The target is a response regulator transcription factor from unclassified Roseateles, possibly a single domain of it.

Target sequence: MASVIVIDEDEPVRALLAEWLAAAGHDVVLAQRGASGGGTAVALVVIDLPRPRERGAALLAPLRVAWPGVRIVGLSTQLRASLPPGSPLLRELGLARLLAKPCTRAELLAAVDAALHPR

Starting nanobody (VHH) binder, numbered sequentially along the chain: QVQLVESGGGLVQAGGSLRLSCAASGYTDGILAMGWFRQAPGKEREGVAAMNTGTGYTLYADSVKGRFTISRDKGKNTVYLQMDSLKPEDTATYYCAAFFLSPSGIFEFQWGQGTQVTVSS

Computed backbone of the complex, before any changes:
């Protein structure tokens, strides 16, 4: 069984995103899962990227070695609108999606579903 | 907290070699991965190499593959970047980063202060 991890320094936002994902049926792993790597695979990371062009590569590289093959959905207040699929920045950073913050519950769930179930 | 201290930067001629070190101290039990990134003046910061500190799995940027090697000591809290066949375009400030699960239960990133690498032609 694969899990979803939410990474955001803003605790209320992190909690809201986790609640939305859990209510939709995702297995959301919050922090402190030191034993979670033993029996649980991480399929997807939802991560806040405050400066995706400037700092995104540095933040994302360790995630890929921590969880090889993981899919990543980014969120950023730096964007005025979510990036369309196929945008060059998505390929450059290896992101499935990059959403503008704030996003709606529907927008988050659609991006996560697309990331987990690519056509 | 985790503290990261880089060392080993310097001036070297093209074709030369340098070895960078990054020592982690403080709360190190939660470290999941460590890596190197670099930023040249006027350019965006880019990832160079990263390592899963538990399994040893590594990733490299295409631009350094075959020339740079990330490794660690047996103590697990120091990672190295061996940089061979250096080119002038490798000139940058090199930063160590750690990704870890904090004692408070939050996934976090920590950055080092950076060390300058200058490759002259």
């Amino acid at each position: 069984m694969a899990s979803v991890i939410v990474i955001d320094e803003d605790e209320p936002v992190r909690a809201l995103l986790a609640e939305w994902l859990a209510a939709a049926g995702h297995d959301v792993v919050l922090a402190q899962r030191g034993a979670s790597g033993g029996g649980t695979a991480v399929a997807l990371v939802v991560i806040d990227l405050p400066r995706p062009r400037e700092r995104g590569a540095a933040l994302l590289a360790p995630l890929r070695v921590a969880w090889p093959g993981v899919r990543i959905v980014g969120l950023s207040t730096q964007l005025r609108a979510s990036l369309p699929p196929g945008s060059p920045l998505l390929r450059e950073l290896g992101l499935a999606r990059l959403l503008a913050k704030p996003c709606t519950r529907a927008e988050l769930l659609a991006a996560v579903d697309a990331a987990l179930h690519p056509r | 907290q985790v503290q990261l201290v880089e060392s080993g930067g310097g001036l070297v001629q093209a074709g030369g070699s340098l070895r960078l070190s990054c020592a982690a101290s403080g709360y190190t039990d939660g470290i999941l991965a460590m890596g190197w990134f670099r930023q040249a003046p006027g350019k965006e910061r880019e990832g160079v190499a990263a390592m899963n500190t538990g399994t040893g799995y590594t990733l490299y940027a295409d631009s350094v593959k075959g020339r740079f090697t990330i490794s660690r000591d047996k103590g697990k809290n120091t990672v190295y970047l061996q940089m061979d066949s250096l080119k002038p375009e490798d000139t940058a400030t090199y930063y160590c980063a750690a990704f870890f699960l904090s004692p408070s239960g939050i996934f976090e990133f920590q950055w080092g202060q950076g060390t300058q690498v200058t490759v002259s032609s």

All structures and outcomes here are computed predictions, and nothing was measured experimentally.

The first mutant is Gly105Phe, in the binder's CDR3, where the glycine forms a backbone-to-backbone hydrogen bond with target Ala31. Predicted affinity decreases, and the starting design remains the running best. The model cannot place the mutant reliably, but a close backbone pairing may need the small size and flexibility of glycine.

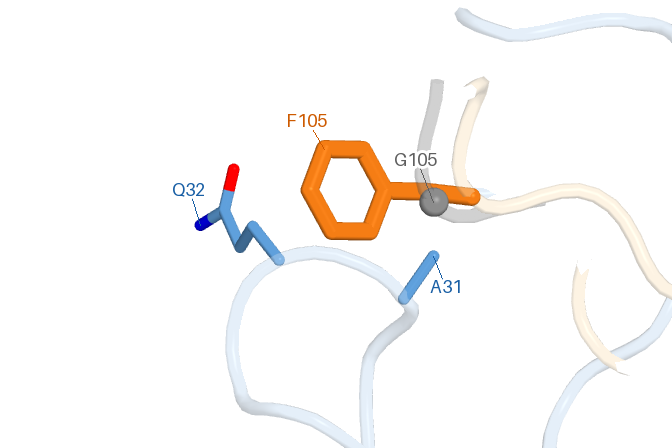
Gly105Phe, with the old residue in gray, the new side chain in orange, and target Ala31 and Gln32 in blue. Only one of the repeated predictions is pictured each time, with dashes for its possible hydrogen bonds; a bond that most other predictions lack is treated as absent in the text.

Tyr57Lys replaces a CDR2 ring that rests on target Val65 and Pro68. The predicted effect is negative, so the tyrosine stays. No dependable binding mode emerges. One possible reason is that lysine brings a positive charge to a nonpolar patch next to target Arg64.

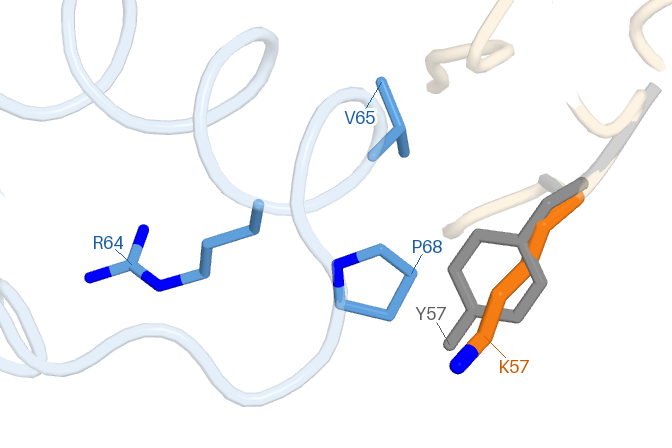
Tyr57Lys laid onto the earlier design's pose, beside target Arg64, Val65 and Pro68.

Ser102Asn + Phe107Tyr changes two CDR3 residues. Ser102 has no steady partner, while Phe107 lies against target Ile5, Ile7, Ala31 and Trp67. The mutant is predicted to bind worse and is dropped. Its placement is uncertain. The added hydroxyl may be hard to accommodate among the ring's present neighbors, though the two substitutions cannot be separated here.

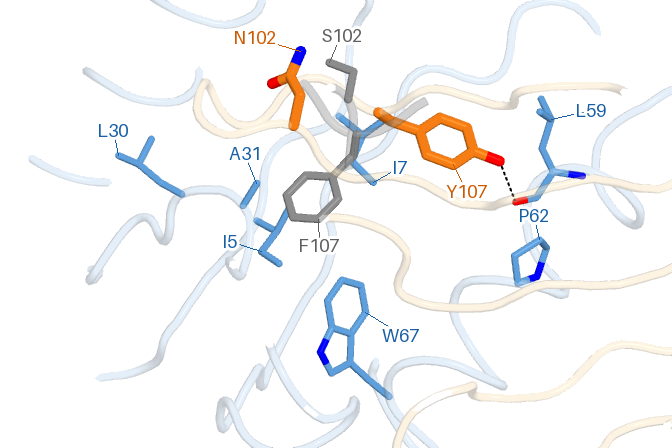
Ser102Asn + Phe107Tyr, with target residues including Ile5, Ile7, Ala31 and Trp67.

Leu101Ala + Ile106Trp, also in CDR3, shrinks a residue touching target Ala31 and enlarges one touching target Arg14. Predicted affinity increases, making this the running best. Ala101 still meets Ala31, and Trp106 spans target Arg14 and Leu30. Elsewhere, binder Leu32, Ala50 and Phe109 gain contacts with target Ser36, Ala61 and Ile7, respectively. A broad indole suits both an arginine and a leucine, which may explain the gain, although the smaller residue at 101 could also contribute.

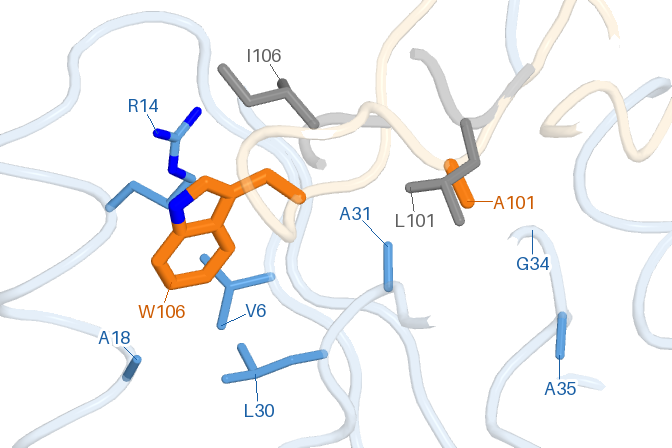
Leu101Ala + Ile106Trp, with target residues including Arg14, Ala18, Leu30 and Ala31.

Tyr57Arg + Phe107Gln exchanges two binder rings for polar side chains. Tyr57 covers target Val65 and Pro68, and Phe107 now touches target Ile5, Ile7, Leu30, Ala31 and Trp67. The predicted effect is strongly negative, and neither substitution is kept. The modelled complex is too uncertain to read. Glutamine probably covers the hydrophobic patch poorly, and arginine again puts a positive charge near target Arg64.

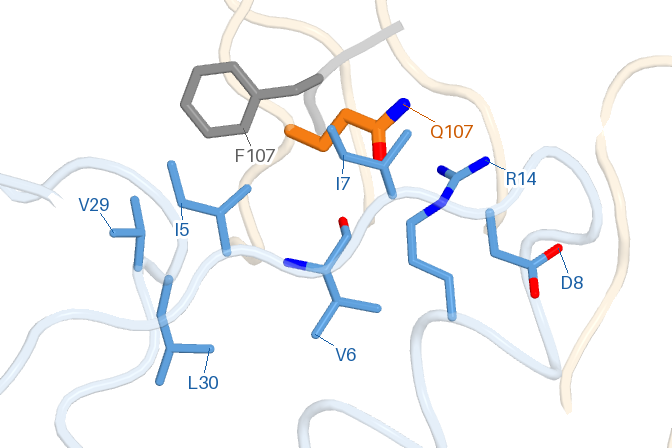
Phe107Gln, with target residues including Ile5, Ile7, Arg14 and Leu30.

Leu32Thr + Ala101Trp alters a CDR1 leucine lying against target Ser36 and Trp67, along with the CDR3 alanine beside target Ala31. By the score, the mutant is far inferior to the running best and is discarded. It has no trustworthy docked arrangement. Threonine may supply too little nonpolar surface for Trp67, tryptophan may crowd the loop around Ala31, or both.

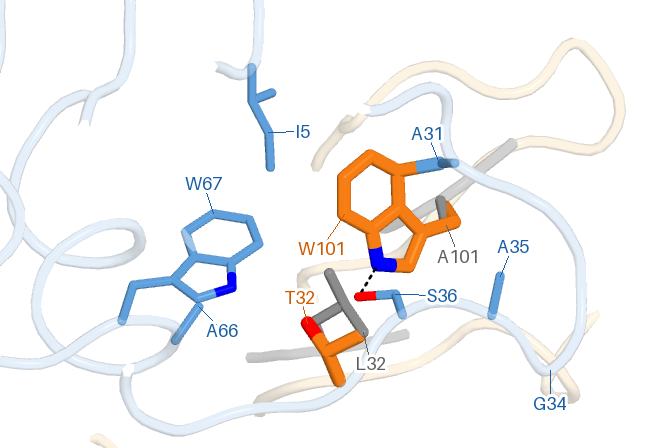
Leu32Thr + Ala101Trp, with target residues including Ala31, Ser36 and Trp67.

Phe99Leu + Phe107Tyr changes two CDR3 rings that share target Ile7 and Trp67. Phe99 also touches target Leu63 and Ala66, and Phe107 reaches target Ile5, Leu30 and Ala31. The pair is predicted to bind better and is carried forward. Leu99 sits on target Pro62, Leu63 and Trp67, away from Ile7, while Tyr107 keeps all the old ring's partners except Leu30. Binder Leu32 loses target Ser36. Since Tyr107 appeared earlier in a losing mutant that retained Phe99, the smaller leucine may be making room for it.

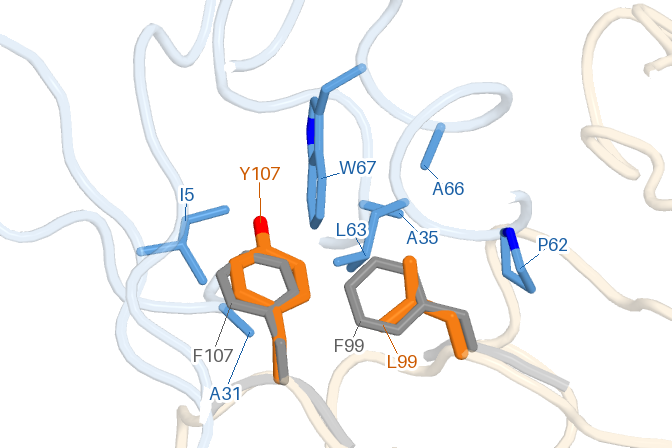
Phe99Leu + Phe107Tyr, with target residues including Ile5, Pro62, Leu63 and Trp67.

Tyr57Phe + Thr58Ala removes two hydroxyls from CDR2, where Tyr57 lies over target Val65 and Pro68 and Thr58 only grazes Val65. The predicted effect is positive, and both substitutions join the running best. The contacts are essentially unchanged and do not explain the gain. Less polar side chains may be easier to bury near Val65, but neither substitution can be credited alone.

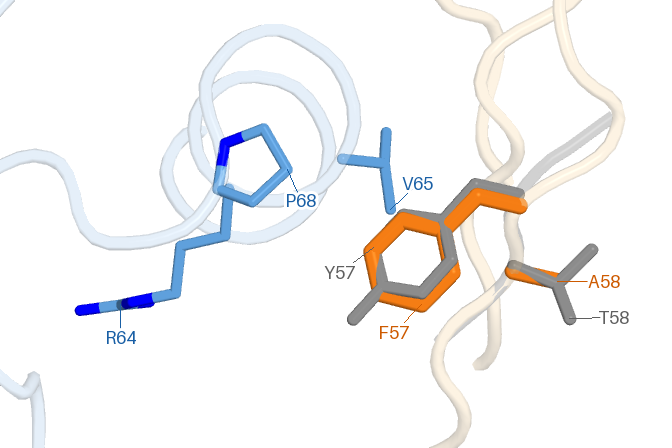
Tyr57Phe + Thr58Ala beside target Arg64, Val65 and Pro68.

Phe57Thr puts a small polar residue in place of the binder ring covering target Val65 and Pro68. Predicted affinity is about the same, and the running best keeps Phe57. Thr57 hardly reaches Val65, and binder Leu59 loses its contact with target Arg64. The ring therefore seems dispensable, which suggests that lysine fared poorly here for another reason, such as its charge.

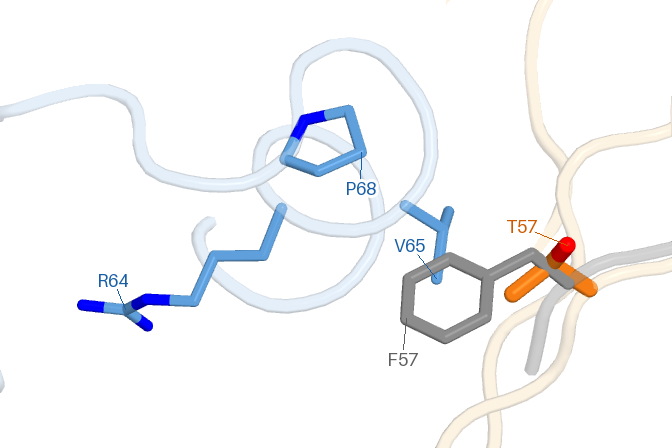
Phe57Thr beside target Arg64, Val65 and Pro68.

Leu99Tyr + Tyr107Val redistributes bulk within CDR3. Leu99 contacts target Pro62, Leu63 and Trp67, and Tyr107 contacts target Ile5, Ile7, Ala31 and Trp67. Predicted affinity decreases sharply, so the pair is dropped. Tyr99 hydrogen-bonds to the backbone of target Leu59 and keeps Pro62 and Leu63, while Val107 holds only Ile7. Binder Asn52 gains a hydrogen bond to the backbone of target Ala66, but binder Glu44, Trp106 and Phe109 lose target Arg53, Ala18 and Ile7, respectively. The new hydrogen bonds apparently cannot repay the lost packing, including that of both substituted positions on Trp67.

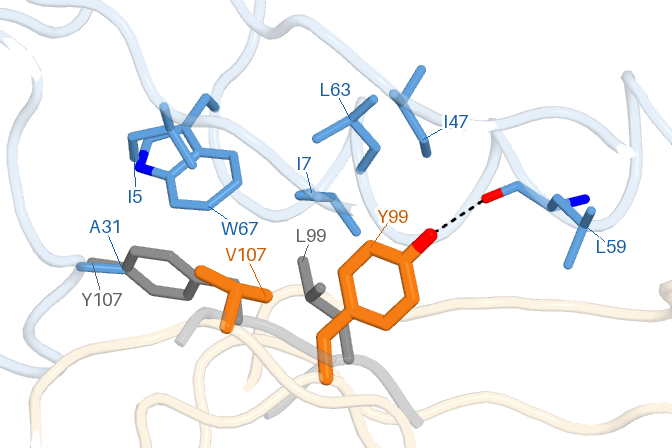
Leu99Tyr + Tyr107Val, with target residues including Ile5, Ile7, Leu59, Leu63 and Trp67.

Ala33Asp + Ala50Pro replaces a CDR1 alanine on target Pro62 and a CDR2 alanine on target Ala61, Pro62 and Val65. This mutant is predicted to bind far worse, and both alanines stay. The model settles on no convincing complex. Aspartate would probably bury a charge against the target helix, while proline could distort the binder strand that carries it.

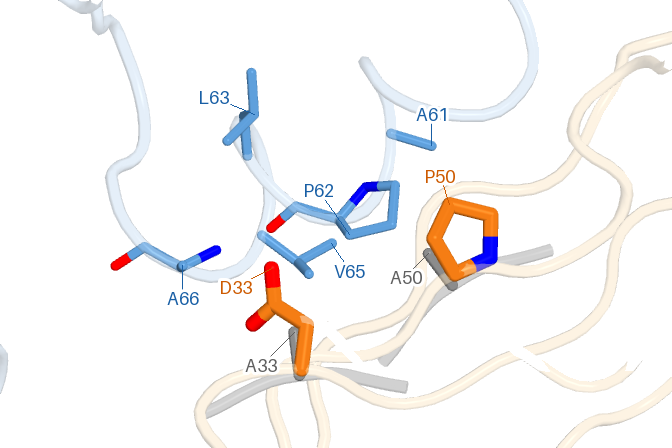
Ala33Asp + Ala50Pro laid onto the earlier design's pose, with target residues including Ala61, Pro62 and Val65.

Leu99Phe restores the starting residue at the CDR3 position touching target Pro62, Leu63 and Trp67. The predicted effect is large and negative, so Leu99 is retained. The ring regains target Ile7 and Ala66 but leaves Pro62, and binder Trp106 loses target Ala18. This single substitution isolates a preference for leucine in the current background. Phe99 may compete with binder Tyr107 for space around Ile7, which would also fit the outcome of Ser102Asn + Phe107Tyr.

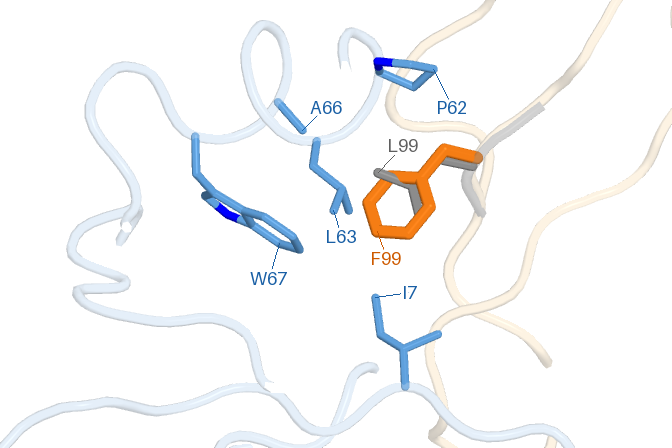
Leu99Phe among target Ile7, Pro62, Leu63, Ala66 and Trp67.

Ala33Pro + Phe109Leu changes the CDR1 alanine on target Pro62 and a CDR3 ring set among target Ile7, Leu59, Pro62 and Leu63. The result is far inferior by the score and is not carried forward. Its contacts cannot be assigned with confidence. Leucine may underfill the hydrophobic site, and proline may strain the binder backbone.

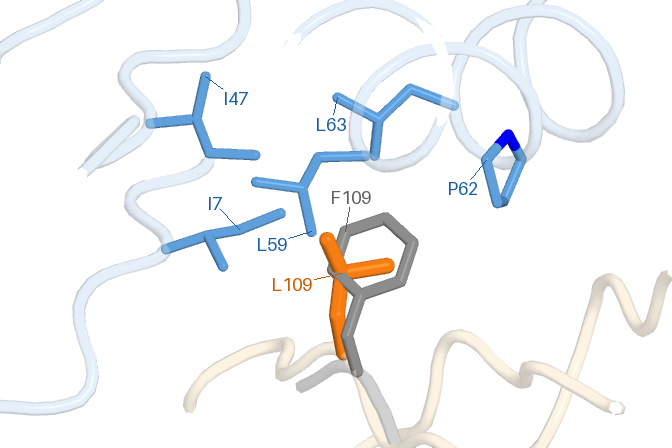
Phe109Leu among target Ile7, Ile47, Leu59, Pro62 and Leu63.

Trp106Leu + Tyr107Arg replaces adjacent CDR3 aromatics. Trp106 covers target Arg14, Ala18 and Leu30, and Tyr107 covers target Ile5, Ile7, Ala31 and Trp67. A large decrease in predicted affinity leaves the running best unchanged. With no reliable structure to inspect, the likely costs are a charge on a hydrophobic patch and less covering surface at 106.

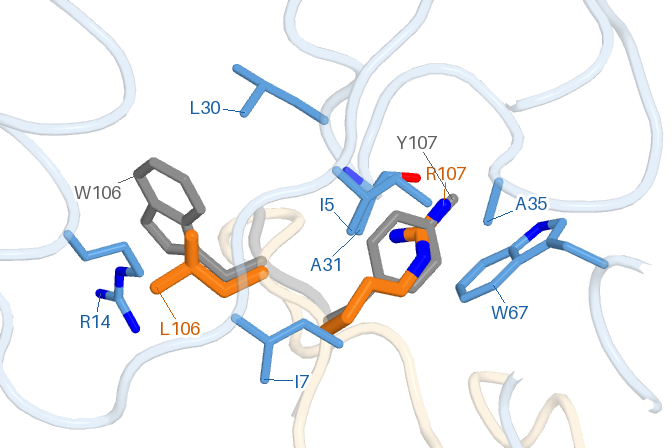
Trp106Leu + Tyr107Arg laid onto the earlier design's pose, with target residues including Ile5, Ile7, Arg14, Leu30 and Trp67.

Ser102Asn, now on its own, changes a CDR3 serine that only brushes target Ala31. The mutant is superior by the score and becomes the running best. Asn102 makes no persistent contact with the target, so the contacts do not explain the gain, though an effect on loop shape is possible. A substitution from a losing pair can thus help when tested alone in another background.

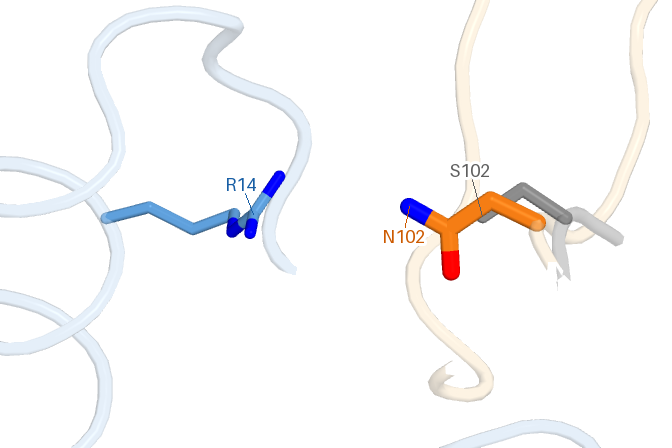
Ser102Asn, shown with target Arg14.

Leu32Tyr + Ala101Leu enlarges a CDR1 residue resting on target Ala66 and Trp67 and a CDR3 residue lightly touching target Ala31. The mutant is predicted to bind much worse and is set aside. Tyr32 meets target Gly38 instead, and Leu101 contacts target Ala31 and Gln32. In the binder framework, Glu44 now touches target Glu54, Gln39 loses its hydrogen bond to that residue, and Arg45 leaves target Ala58. The added bulk may shift the binder while giving up useful packing on Trp67.

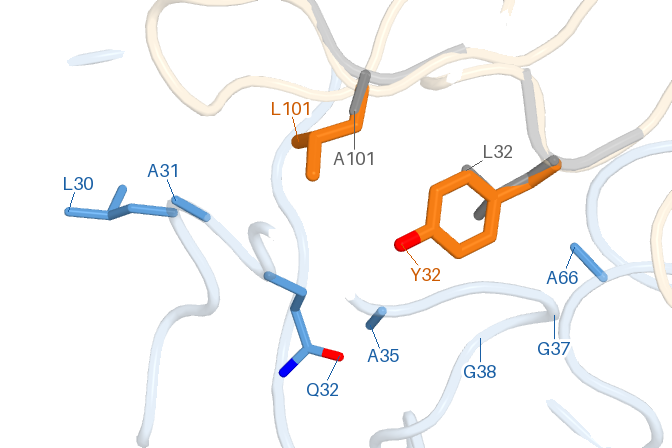
Leu32Tyr + Ala101Leu, with target residues including Ala31, Gln32, Gly38 and Ala66.

Trp106Val + Tyr107Val puts small branched residues in CDR3 where Trp106 meets target Arg14, Ala18 and Leu30, and Tyr107 meets target Ile5, Ile7, Ala31 and Trp67. Predicted affinity decreases, and the aromatics stay. Val106 reaches only Arg14, and Val107 loses Ala31. Binder Ala101 gains contact with Ala31, while binder Gln39 loses its hydrogen bond to target Glu54. Valine has suitable nonpolar chemistry, but the pair probably covers too little of this surface.

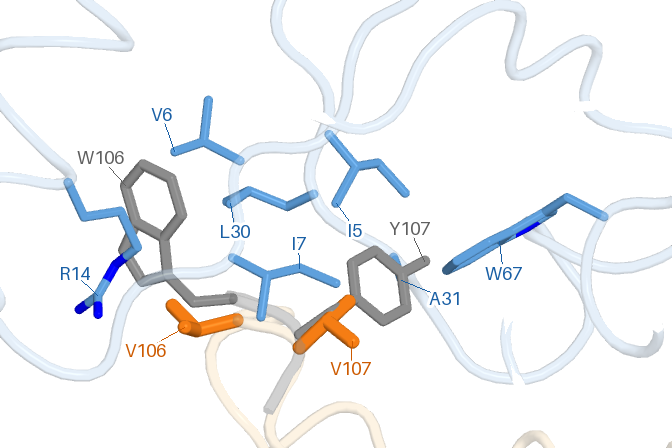
Trp106Val + Tyr107Val, with target residues including Ile5, Ile7, Arg14, Leu30 and Trp67.

The overall best design carries Tyr57Phe + Thr58Ala + Phe99Leu + Leu101Ala + Ser102Asn + Ile106Trp + Phe107Tyr. It is predicted to bind far better than the start, and its interface is modelled with confidence.

Final sequence: QVQLVESGGGLVQAGGSLRLSCAASGYTDGILAMGWFRQAPGKEREGVAAMNTGTGFALYADSVKGRFTISRDKGKNTVYLQMDSLKPEDTATYYCAALFANPSGWYEFQWGQGTQVTVSS

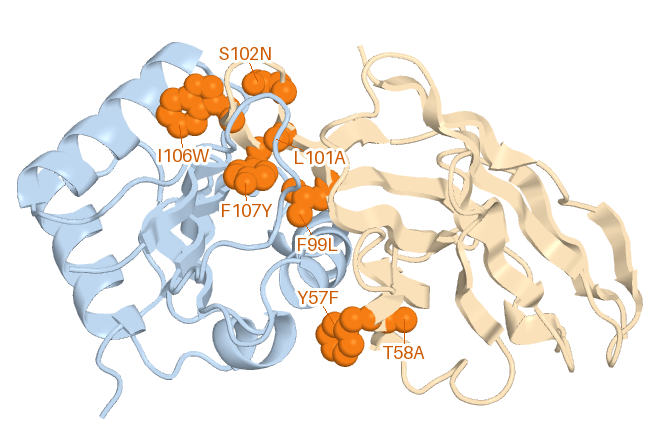
The whole final complex, with the target in pale blue, the binder in pale orange and the side chains that differ from the start as orange spheres.

The predictions favor a binder whose CDR3 covers the target's hydrophobic face with side chains of well-matched size. The clearest preference is leucine over phenylalanine at binder position 99, against target Pro62, Leu63 and Trp67, at least alongside Tyr107. Paired substitutions also support aromatics at three binder positions: Trp106 over target Arg14, Ala18 and Leu30; Tyr107 over target Ile5, Ile7, Ala31 and Trp67; and Phe109 against target Leu59, Pro62 and Leu63.

Around this core, the favored binder keeps Gly105 for backbone pairing with target Ala31, Leu32 on target Trp67, and small residues at 33, 50 and 101. Position 57 accepts either phenylalanine or threonine, and Asn102 helps without a steady contact. The final model also has polar links that were never tested directly: hydrogen bonds from binder Gln39 to target Glu54 and from binder Asn52 to the backbone of target Val65, and a salt bridge from binder Glu108 to target Arg14.

The predictions disfavor positive charge at binder position 57 and bulk at 105. With less certainty, because the substitutions came in pairs, they also disfavor glutamine or arginine at 107, aspartate or proline in place of the alanines facing the target helix, and shrinking the CDR3 aromatics at 106, 107 and 109.